Client: The residue that stands out at this site is a phenylalanine on a target helix, because the first and third loops of our nanobody both lean on it. The target is labelled Aquaporin Z, from bacteria, and the sequence may cover only one domain.
Target sequence: MTMYQDLLRKIAEEKPNYNQEEIQWLFDHLGNPSPEIRNVLLNQGLHYLSKEKDTTGFSSQYGWVHAFAHGADLLTEVVCHPDFPKNRVHEVFDILGQLFKRMSIRFTDDEDWRLARVIYEPILQGKLEQEQVASWIKTVDFPIEEREDFYKFSNFRSCLVEVYVQLDQRNSLQDDLKEAIQSFQY
Starting nanobody: QVQLVESGGGLVQAGGSLRLSCTASGYIIELHQMAWYRQAPGKERELVAAITLRGSARYADSVKGRFTISRDNTKNTVSLQMDSLKPEDTAVYYCNAVYVDLELGYLYDFWGQGTQVTVSS

Folding the sequences together gives this model.
Amino acid sequence: MTMYQDLLRKIAEEKPNYNQEEIQWLFDHLGNPSPEIRNVLLNQGLHYLSKEKDTTGFSSQYGWVHAFAHGADLLTEVVCHPDFPKNRVHEVFDILGQLFKRMSIRFTDDEDWRLARVIYEPILQGKLEQEQVASWIKTVDFPIEEREDFYKFSNFRSCLVEVYVQLDQRNSLQDDLKEAIQSFQY
Amino acid sequence: QVQLVESGGGLVQAGGSLRLSCTASGYIIELHQMAWYRQAPGKERELVAAITLRGSARYADSVKGRFTISRDNTKNTVSLQMDSLKPEDTAVYYCNAVYVDLELGYLYDFWGQGTQVTVSS
């Protein structure tokens, strides 16, 4: 039974768990020519990052970092794909927002930079509007229950600074997004 | 230093209403969260309601549907509208504010002196 047929069966499951080989296969096949299969694969890529959020039981140095790298890269490729449905942009923002809201640990392995690419790369390719990102940033909110919840703000700020730098270096940063990022920092 | 001043406490009959208010003064900084806590005699201080700078509110289960928290960011004021008050709501109510200092890497808590709310049966 092929990897493709195994993944089709898994997609019908309510809570699929993907191993590294399956994730790599999904990454390699985001451009599948069948519209139905391509939509299924893009949909799975869109949700991968939120699922990997719950695997923090691994060593943060090895398990966490690998899952983040794969999830962020996959989500970036999904959003940048020519057939990405623009009406699903809010799901990207929801996944990113939920990730930052749950993470009360300091990012130390470039997670913030990799998550920033999920935002700035689609902007550079014309797949994501800076006004949409600016509006989303203004809605992001972090309840404070414990002192470690400080890291939610720190991680998000670090991600936004990277978005700022990458767009500004290419003379692509628009005023709406610039203002939204600056207002969060100050 | 930020100072928090509460007002609006008092004595009220069960089923009545009160509105608590708290204003932050002193060095004016952006307060990322404001909240109301309460402490009844012989009990630990407990969260009643909290509201973030962006307006997200949360409530203790015991007050949901009866209490409403709101804030005015231009005046650094947080309010708690307390409706359908019960004798078990009797407590000292404390205003709390949290400032997140991203440059120094710290959270700073500020507390008011408290205001008494007494609900008679």
């Amino acid at each position: 039974m092929t990897m493709y047929q195994d993944l089709l069966r898994k997609i019908a499951e309510e809570k699929p768990n993907y191993n590294q080989e399956e994730i790599q296969w999904l990454f390699d096949h985001l451009g599948n020519p069948s519209p139905e299969i391509r939509n299924v694969l893009l949909n799975q890529g869109l949700h991968y990052l939120s699922k990997e959020k719950d695997t923090t039981g691994f060593s943060s140095q090895y398990g966490w970092v690998h899952a983040f790298a794969h999830g962020a890269d996959l989500l970036t490729e999904v959003v940048c794909h020519p057939d990405f449905p623009k009406n699903r942009v809010h799901e990207v923002f929801d996944i990113l927002g939920q990730l930052f809201k749950r993470m009360s640990i300091r990012f130390t392995d470039d997670e913030d930079w990799r998550l920033a690419r999920v935002i700035y790369e689609p902007i550079l390719q014309g797949k994501l509007e800076q006004e949409q990102v600016a509006s989303w940033i203004k809605t992001v909110d972090f309840p404070i229950e414990e002192r470690e919840d400080f890291y939610k703000f720190s991680n998000f700020r670090s991600c936004l600074v990277e978005v700022y730098v990458q767009l500004d270096q290419r003379n692509s940063l628009q005023d709406d997004l610039k203002e939204a990022i600056q207002s969060f920092q100050y | 230093q930020v100072q928090l001043v509460e007002s609006g406490g008092g004595l009220v009959q069960a089923g009545g209403s009160l509105r608590l208010s708290c204003t932050a003064s002193g060095y004016i900084i952006e307060l990322h969260q404001m909240a109301w806590y309460r402490q009844a005699p012989g009990k630990e201080r407990e969260l009643v309601a909290a509201i973030t700078l962006r307006g997200s509110a949360r409530y203790a289960d015991s007050v949901k549907g009866r209490f409403t928290i709101s804030r005015d960011n231009t005046k650094n004021t947080v309010s708690l509208q307390m409706d359908s008050l019960k004798p078990e709501d009797t407590a000292v109510y404390y205003c709390n504010a949290v400032y997140v200092d991203l440059e120094l890497g710290y959270l700073y808590d500020f507390w008011g002196q408290g205001t008494q709310v007494t609900v008679s049966s």
How does that starting design hold on?

Consultant: That residue is Phe153, numbered, like everything here, by simple position along its own chain. In the starting model, the binder's His32 (CDR1), Val100 and Leu102 (both CDR3) pack against it. Elsewhere, CDR2 faces the target's Asp141 and Glu145, and CDR3 also covers Phe150. Every effect I describe comes from a computed score of the interface in a predicted structure; neither structures nor outcomes are measured, and real binding is unknown. Each round mutates the reference, the best design so far, and is compared with it.

Client: Round one combines four mutations: Thr52 to Lys and Arg58 to Asp in CDR2, with Asp101 to Asn and Leu102 to Trp in CDR3. What are they likely to do to binding?

Consultant: Likely diminish it, by a large predicted margin, so the reference stays. Thr52 hydrogen-bonds to Asp141, Arg58 forms a salt bridge with Glu145, and Leu102 packs on Phe150, Phe153 and Arg157; Asp101 only grazes Phe150. The variant's contacts can't be modelled reliably. Asp58 would put a negative charge near Glu145, a plausible cost, but the four mutations can't be separated.

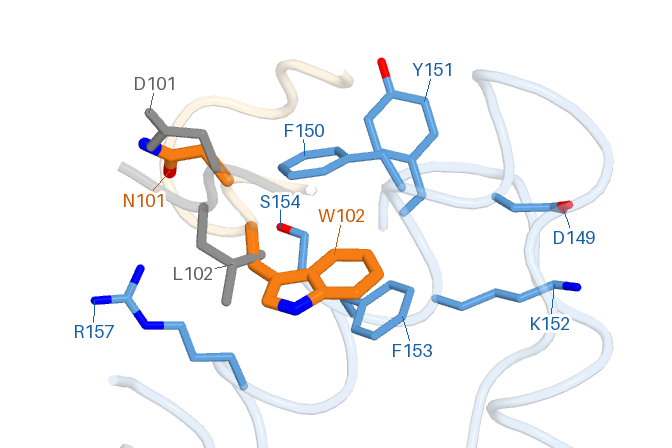
Leu102 to Trp and Asp101 to Asn, laid onto the earlier design's pose near Phe150, Phe153 and Arg157, with the old side chains gray, the new ones orange and the target's residues blue. In every panel, a dashed line is a polar contact in that particular model; the description keeps to bonds found in a majority of the models.

Client: Round two: Ser56 to Ile in CDR2, plus Gly105 to Arg, Tyr106 to Glu and Leu107 to Asn in CDR3. Would you expect this set to help the binder engage the target?

Consultant: No, it should hinder engagement, and the predicted drop is large. The reference is unchanged. Ser56 hydrogen-bonds to Asp141, while Leu107 packs on Arg147 and Phe150 and makes a backbone hydrogen bond to Arg147. Gly105 and Tyr106 merely skim Phe150. The new contacts are too uncertain to read. Isoleucine's side chain can't hydrogen-bond to Asp141, which may contribute, though nothing isolates it.

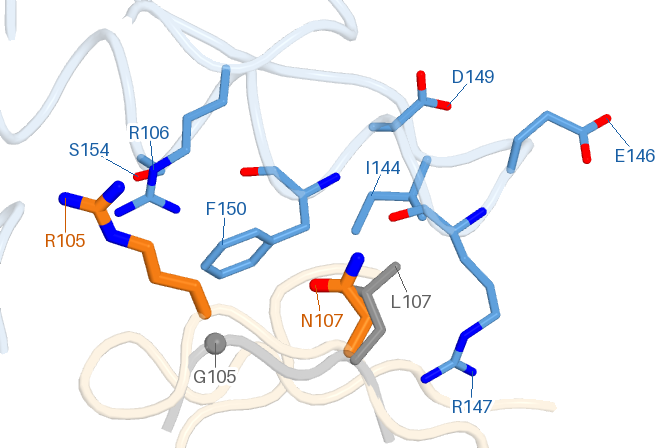
Leu107 to Asn and Gly105 to Arg, laid onto the earlier design's pose near Arg106, Arg147 and Phe150.

Client: Round three pairs Arg58 to Tyr with Tyr106 to Trp. Does the binder bind the target better with them?

Consultant: No, worse, in a plain predicted loss; the reference stays. Arg58 bonds to the backbone of Ile144 and pairs with Glu145, whereas Tyr106 has only a glancing contact with Phe150. The replacement contacts aren't dependable. Tyrosine can't supply that salt bridge, but whether its loss matters or the tryptophan does the harm stays open.

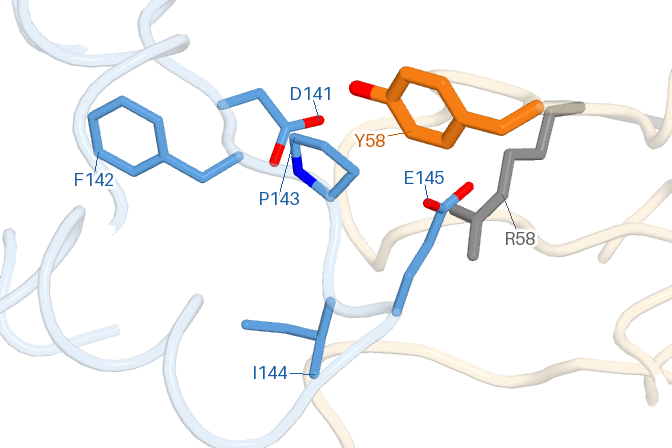
Arg58 to Tyr, shown with Pro143, Ile144 and Glu145.

Client: Round four has Leu31 to Phe and His32 to Tyr in CDR1, with Gly105 to Asp and Tyr106 to Glu in CDR3. Do they weaken or strengthen binding to the target?

Consultant: Strengthen it, in a plain predicted gain, and this design becomes the reference. His32 packs only on Phe153. Tyr32 keeps that contact, adds Phe142, Ile144 and Tyr186, and hydrogen-bonds to the backbone of Phe142. Asp105 now forms a salt bridge with Arg106. Phe31 and Glu106 add little visible contact, while Leu107 loses its backbone bond to Arg147. The opposite charges of Asp105 and Arg106 may help, but the credit belongs to the set.

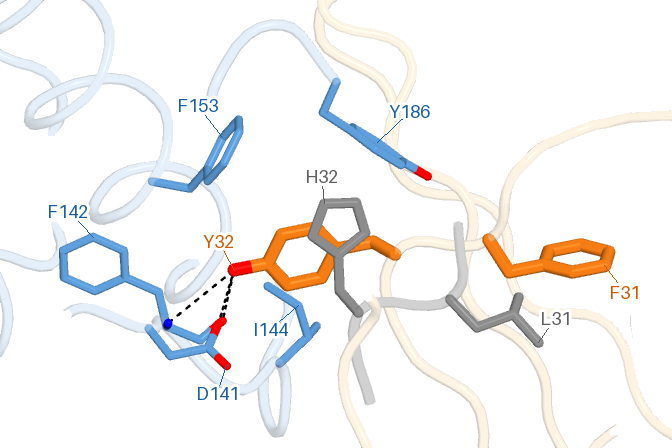
His32 to Tyr and Leu31 to Phe, shown with Phe142, Ile144, Phe153 and Tyr186.

Client: Round five is a single mutation in CDR3, Val100 to Ile. Classify the variant as affinity-enhancing, affinity-reducing or neutral toward the target.

Consultant: Neutral, by prediction, so the reference keeps Val100. Valine packs on Phe150 and Tyr186 and makes a backbone hydrogen bond to Tyr186. Isoleucine packs on both and reaches Phe153, but that backbone bond disappears. Both side chains are greasy, which probably explains the easy exchange.

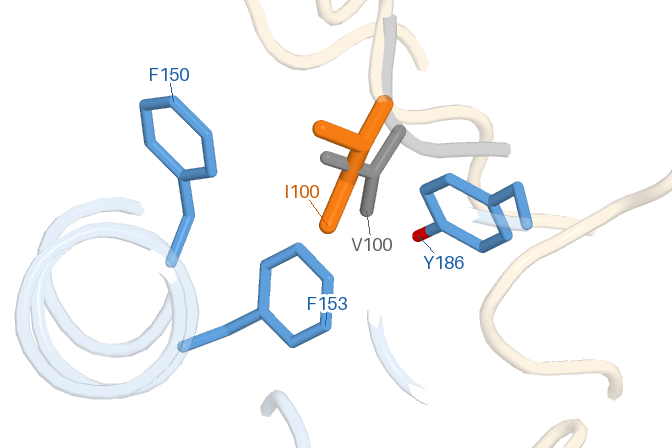
Val100 to Ile, shown with Phe150, Phe153 and Tyr186.

Client: Round six changes only Glu30, in CDR1, to Gly. What's that likely to do to binding?

Consultant: Likely enhance it, in a plain predicted gain, so Gly30 joins the reference. Glu30 makes a backbone hydrogen bond to Tyr186; Gly30 merely touches that residue. Meanwhile, Leu107 regains its backbone bond to Arg147. The local contacts alone don't account for the gain.

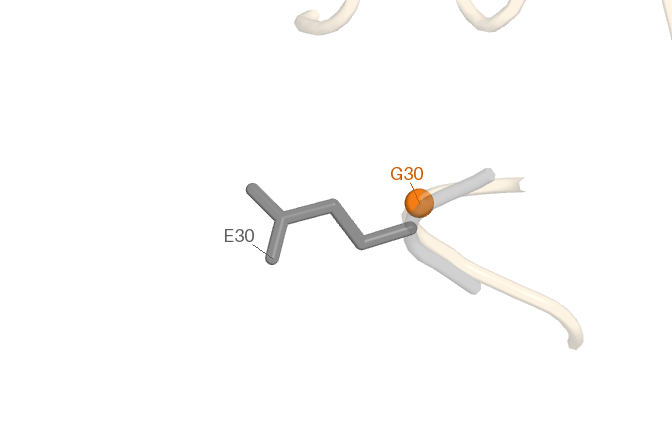
Glu30 to Gly, with no target residue close enough to be drawn.

Client: In round seven, Arg58 becomes Thr. Would you expect that to help this binder engage the target?

Consultant: No, predicted engagement seems unaffected, and the reference keeps Arg58. The arginine's bond to the Ile144 backbone and its salt bridge with Glu145 both vanish, leaving Thr58 just brushing Pro143. Those contacts look strong on paper, yet the prediction puts little value on them here.

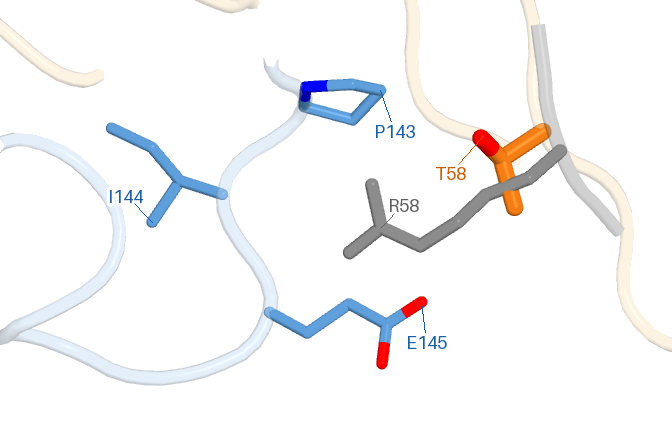
Arg58 to Thr, shown with Pro143, Ile144 and Glu145.

Client: Round eight takes Arg54 to Lys in CDR2, and Val100 to Ile, Leu102 to Val and Leu107 to Met in CDR3. Does the binder bind the target better with these?

Consultant: No, about the same, by prediction; the reference stands. Lys54 keeps Arg54's bonds to the backbones of Ile137 and Val140 but loses the one to Ser183. Ile100 swaps Tyr186 for Phe153, Val102 trades Phe153 and Tyr186 for Arg157, and Met107 keeps all of Leu107's contacts. Each replacement resembles the original in charge or greasiness, which may be why the set is tolerated.

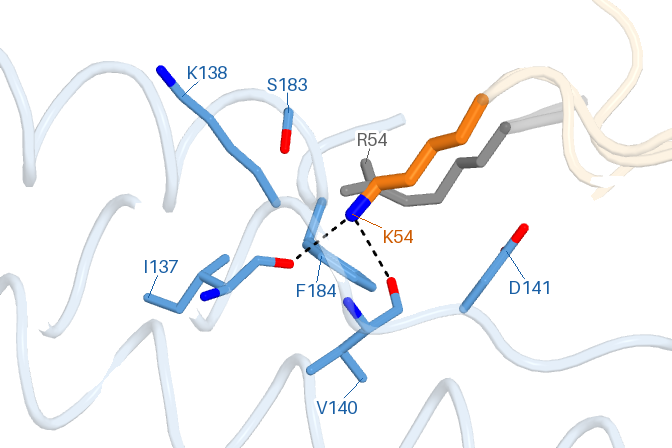
Arg54 to Lys, shown with Ile137, Val140, Asp141, Ser183 and Phe184.

Client: Round nine joins Leu53 to Phe in CDR2 with Val100 to Ile in CDR3. Do they weaken or strengthen binding to the target?

Consultant: Strengthen it, with a plain predicted gain; both enter the reference. Leu53 packs on Tyr186, and Phe53 covers Phe153 as well. Ile100 exchanges packing on Tyr186 for Phe153 and keeps its backbone bond to Tyr186. Phenylalanine's larger aromatic surface may suit these aromatic neighbors, though it isn't tested alone.

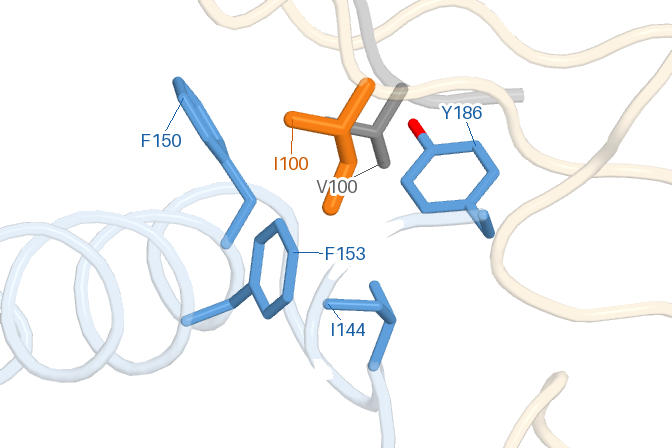
Val100 to Ile, shown with Ile144, Phe150, Phe153 and Tyr186.

Client: Round ten: Ser56 to Tyr, Arg58 to Lys, Asp105 to Tyr and Leu107 to Phe. Classify this variant as affinity-enhancing, affinity-reducing or neutral toward the target.

Consultant: Affinity-reducing, with a large predicted loss, so the reference holds. Tyr56 packs on Asp141 and Pro143 but loses both of Ser56's hydrogen bonds to Asp141. Lys58 keeps the salt bridge with Glu145, not the bond to Ile144. Tyr105 gives up the Arg106 salt bridge for packing on Arg106, Phe150 and Tyr151 and a bond to Ser154. Phe107 loses the backbone bond to Arg147. More packing evidently doesn't rescue the set, and no single culprit is identified.

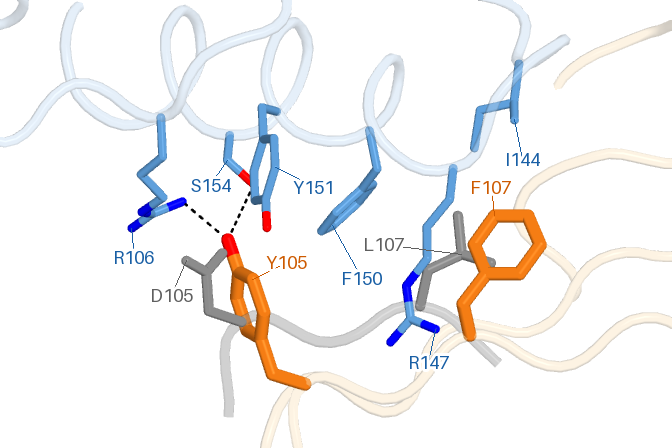
Asp105 to Tyr and Leu107 to Phe, shown with Arg106, Arg147, Phe150, Tyr151 and Ser154.

Client: Round eleven mutates just Ser56, to Arg. What's that likely to do to binding?

Consultant: Likely diminish it, in a plain predicted loss; Ser56 stays in the reference. Serine bonds to Asp141 through both its side chain and its backbone. Arg56 still packs there, but its hydrogen bonds go to the backbones of Lys138 and Thr139 instead. The bulkier side chain probably disturbs a compact fit.

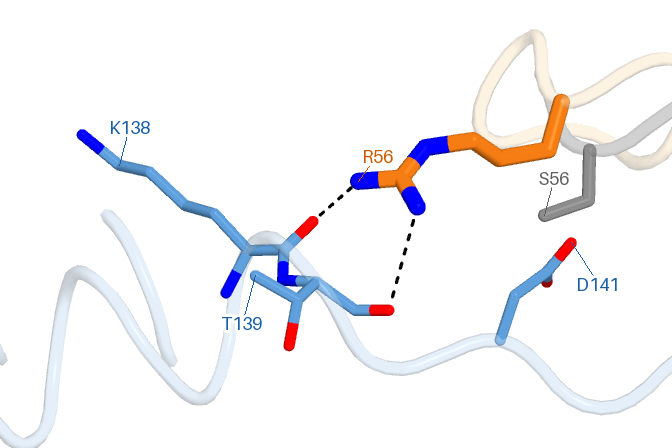
Ser56 to Arg, shown with Lys138, Thr139 and Asp141.

Client: Round twelve brings Ile28 to Thr in CDR1 and Tyr99 to Met in CDR3. Would you expect them to help this binder engage the target?

Consultant: No, predicted engagement seems unaffected, and the reference is kept. Position 28 has no steady target contact with either residue. Tyr99 packs on Tyr186, while Met99 scarcely meets it, so that contact appears to carry little weight.

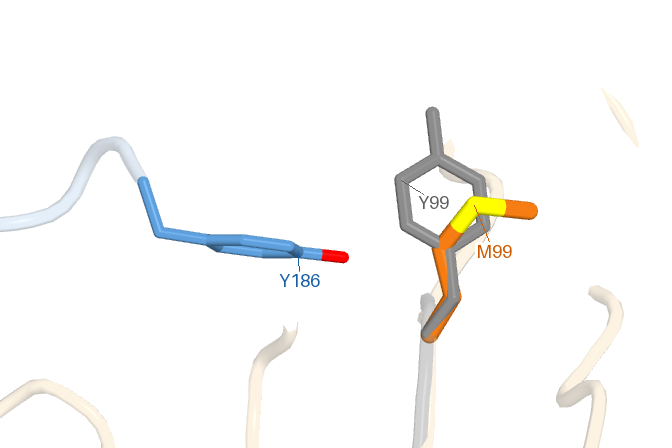
Tyr99 to Met, shown with Tyr186.

Client: Round thirteen has Tyr32 to Trp, Ser56 to Asn, Leu102 to Phe and Leu107 to Tyr. Does the binder bind the target better with them?

Consultant: No, worse, and the predicted loss is large; the reference remains. Trp32 keeps its bond to the Phe142 backbone but loses packing on Ile144 and Tyr186. Asn56 retains only the side-chain bond to Asp141. Phe102 spreads onto Phe184, Gln185 and Tyr186 but leaves Ser154, and Tyr107 loses the backbone bond to Arg147. Added bulk may fit poorly, but the contacts don't say where.

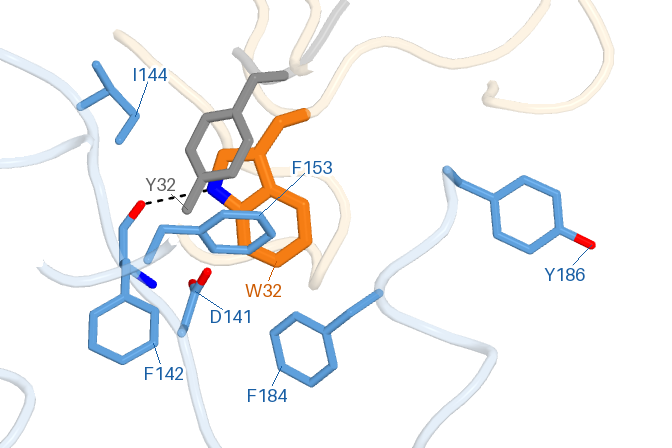
Tyr32 to Trp, shown with Asp141, Phe142, Ile144, Phe153, Phe184 and Tyr186.

Client: Round fourteen is Ile100 to Lys alone. Does it weaken or strengthen binding to the target?

Consultant: Weakens it, by a large predicted margin, so Ile100 stays. Isoleucine packs on Phe150 and Phe153 and makes a backbone bond to Tyr186. Lys100 packs on Phe150 and Tyr186, without Phe153 or that bond, and neighboring Leu102 also loses Phe153. A charged side chain is probably costly among these aromatic rings.

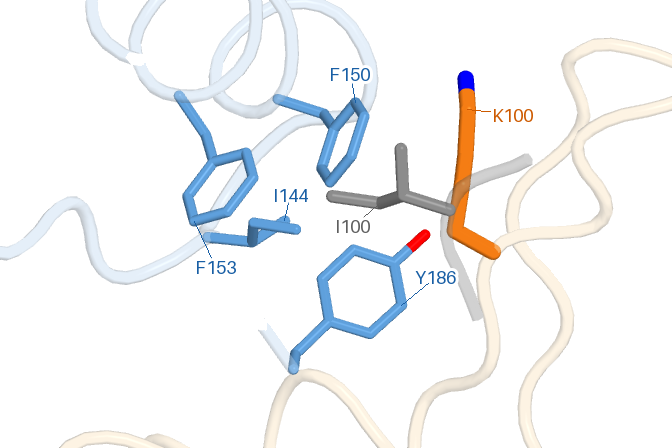
Ile100 to Lys, shown with Phe150, Phe153 and Tyr186.

Client: Round fifteen: Gly30 to Arg, Tyr32 to Arg, Arg54 to Ser and Ser56 to Pro. Classify the variant as affinity-enhancing, affinity-reducing or neutral toward the target.

Consultant: Affinity-reducing, with a large predicted drop; the reference is unchanged. At stake are Tyr32's contacts with Phe142, Ile144, Phe153 and Tyr186, Arg54's bonds to Ile137, Val140 and Ser183, and Ser56's hold on Asp141. Gly30 has little to lose. No trustworthy picture of the new contacts emerges. Serine is much shorter than arginine and may not reach Arg54's partners, but that is one change among four.

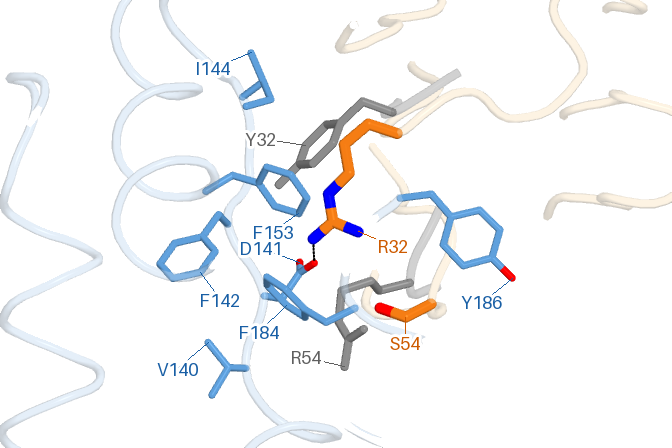
Tyr32 to Arg and Arg54 to Ser, shown with Val140, Phe142, Phe153, Phe184 and Tyr186.

Client: Round sixteen is Val98 to Ile, in CDR3. What's that likely to do to binding?

Consultant: Likely nothing, by prediction, so the reference keeps Val98. Valine lightly touches Ile144, and isoleucine packs on it more firmly. The extra greasy contact seems to add little.

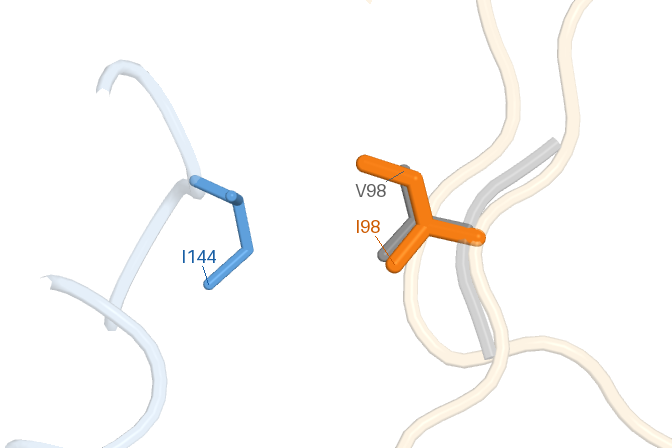
Val98 to Ile, shown with Ile144.

Client: Round seventeen combines Gly30 to Leu with Leu102 to Asp. Would you expect them to help this binder engage the target?

Consultant: No, they should hinder engagement, in a plain predicted loss; the reference stays. Leu30 gains packing and a backbone bond at Tyr186. Asp102 forms a salt bridge with Arg157 but abandons Leu102's packing on Phe153 and Ser154. Losing greasy contact with Phe153 may outweigh the new charge pair, though Leu30 could share the blame.

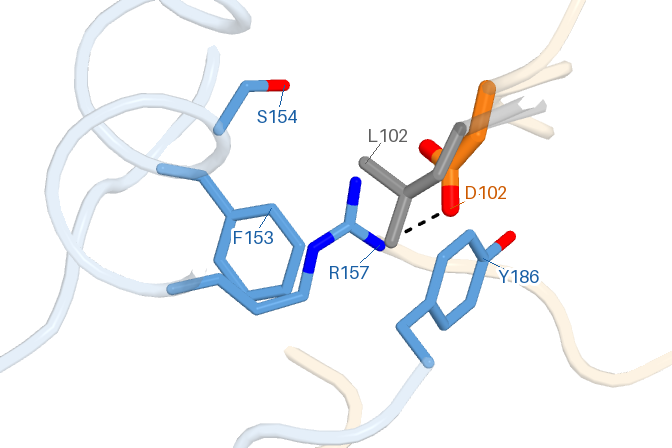
Leu102 to Asp, shown with Phe153, Ser154, Arg157 and Tyr186.

Client: Round eighteen puts Tyr32 to Ser together with Leu102 to Phe. Does the binder bind the target better with them?

Consultant: No, worse, by a large predicted margin, and the reference holds. Ser32 bonds to the backbone of Tyr186 and packs there, but loses Phe142, Ile144 and Phe153. Phe102 keeps Phe153 and Ser154 and exchanges Arg157 for Tyr186. Serine is too small to replace tyrosine's aromatic surface, a likely but unisolated cause.

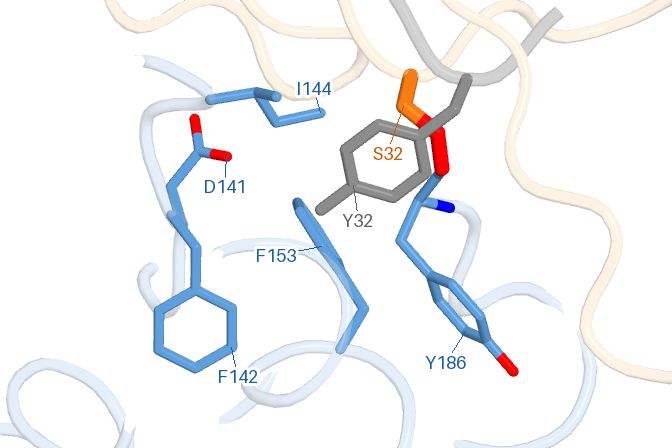
Tyr32 to Ser, shown with Phe142, Ile144, Phe153 and Tyr186.

Client: Which design comes out on top, and what does this target want from a binder?

Consultant: The round nine design is the overall best, with a large predicted gain over the start. It carries Glu30 to Gly, Leu31 to Phe, His32 to Tyr, Leu53 to Phe, Val100 to Ile, Gly105 to Asp and Tyr106 to Glu.
Final nanobody: QVQLVESGGGLVQAGGSLRLSCTASGYIIGFYQMAWYRQAPGKERELVAAITFRGSARYADSVKGRFTISRDNTKNTVSLQMDSLKPEDTAVYYCNAVYIDLELDELYDFWGQGTQVTVSS

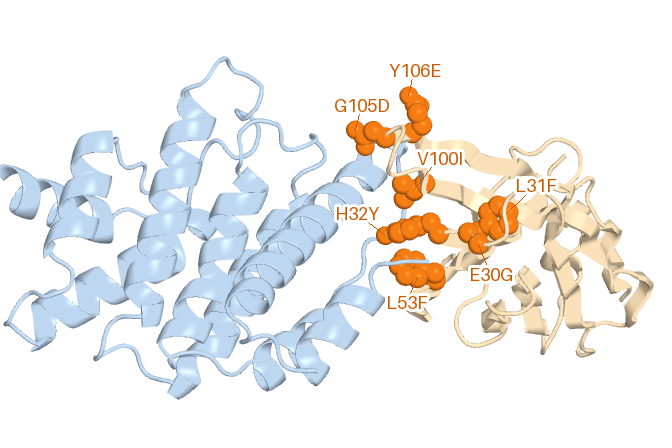
The whole final complex, with the target pale blue, the binder pale orange and the side chains that differ from the start as orange spheres.

The predictions favor a greasy, aromatic center flanked by polar contacts. Around the target's Phe150, Phe153 and Tyr186, they favor Tyr32, Phe53, a greasy residue at 100 and leucine at 102. Lysine at 100 is clearly disfavored on its own; valine and isoleucine look interchangeable there. Replacing Tyr32 with Trp, Arg or Ser accompanies large losses, but always alongside other mutations. At 102, valine sits in a neutral set, while Trp, Phe and Asp appear only in losing ones.

Near Asp141, a small serine at 56 looks best: arginine alone hurts, and Ile, Tyr, Asn and Pro occur only in losing sets. Thr52 also bonds to Asp141, and its one replacement, lysine, falls in a losing set. Position 54 seems to want a long, positively charged side chain, since lysine is tolerated within a neutral set and serine sits in a losing one.

At the edge, Asp105 suits Arg106, and position 107 accepts leucine or methionine, though neither point is tested alone. Glycine at 30 beats glutamate. Arg58 looks dispensable, because threonine alone costs nothing, but Asp, Tyr and Lys there come only with losses. Positions 28, 98 and 99 tolerate the changes tried. Above all, the predictions advise against putting charge into the aromatic center or bulk beside Asp141, and against judging a mutation by how many contacts it gains.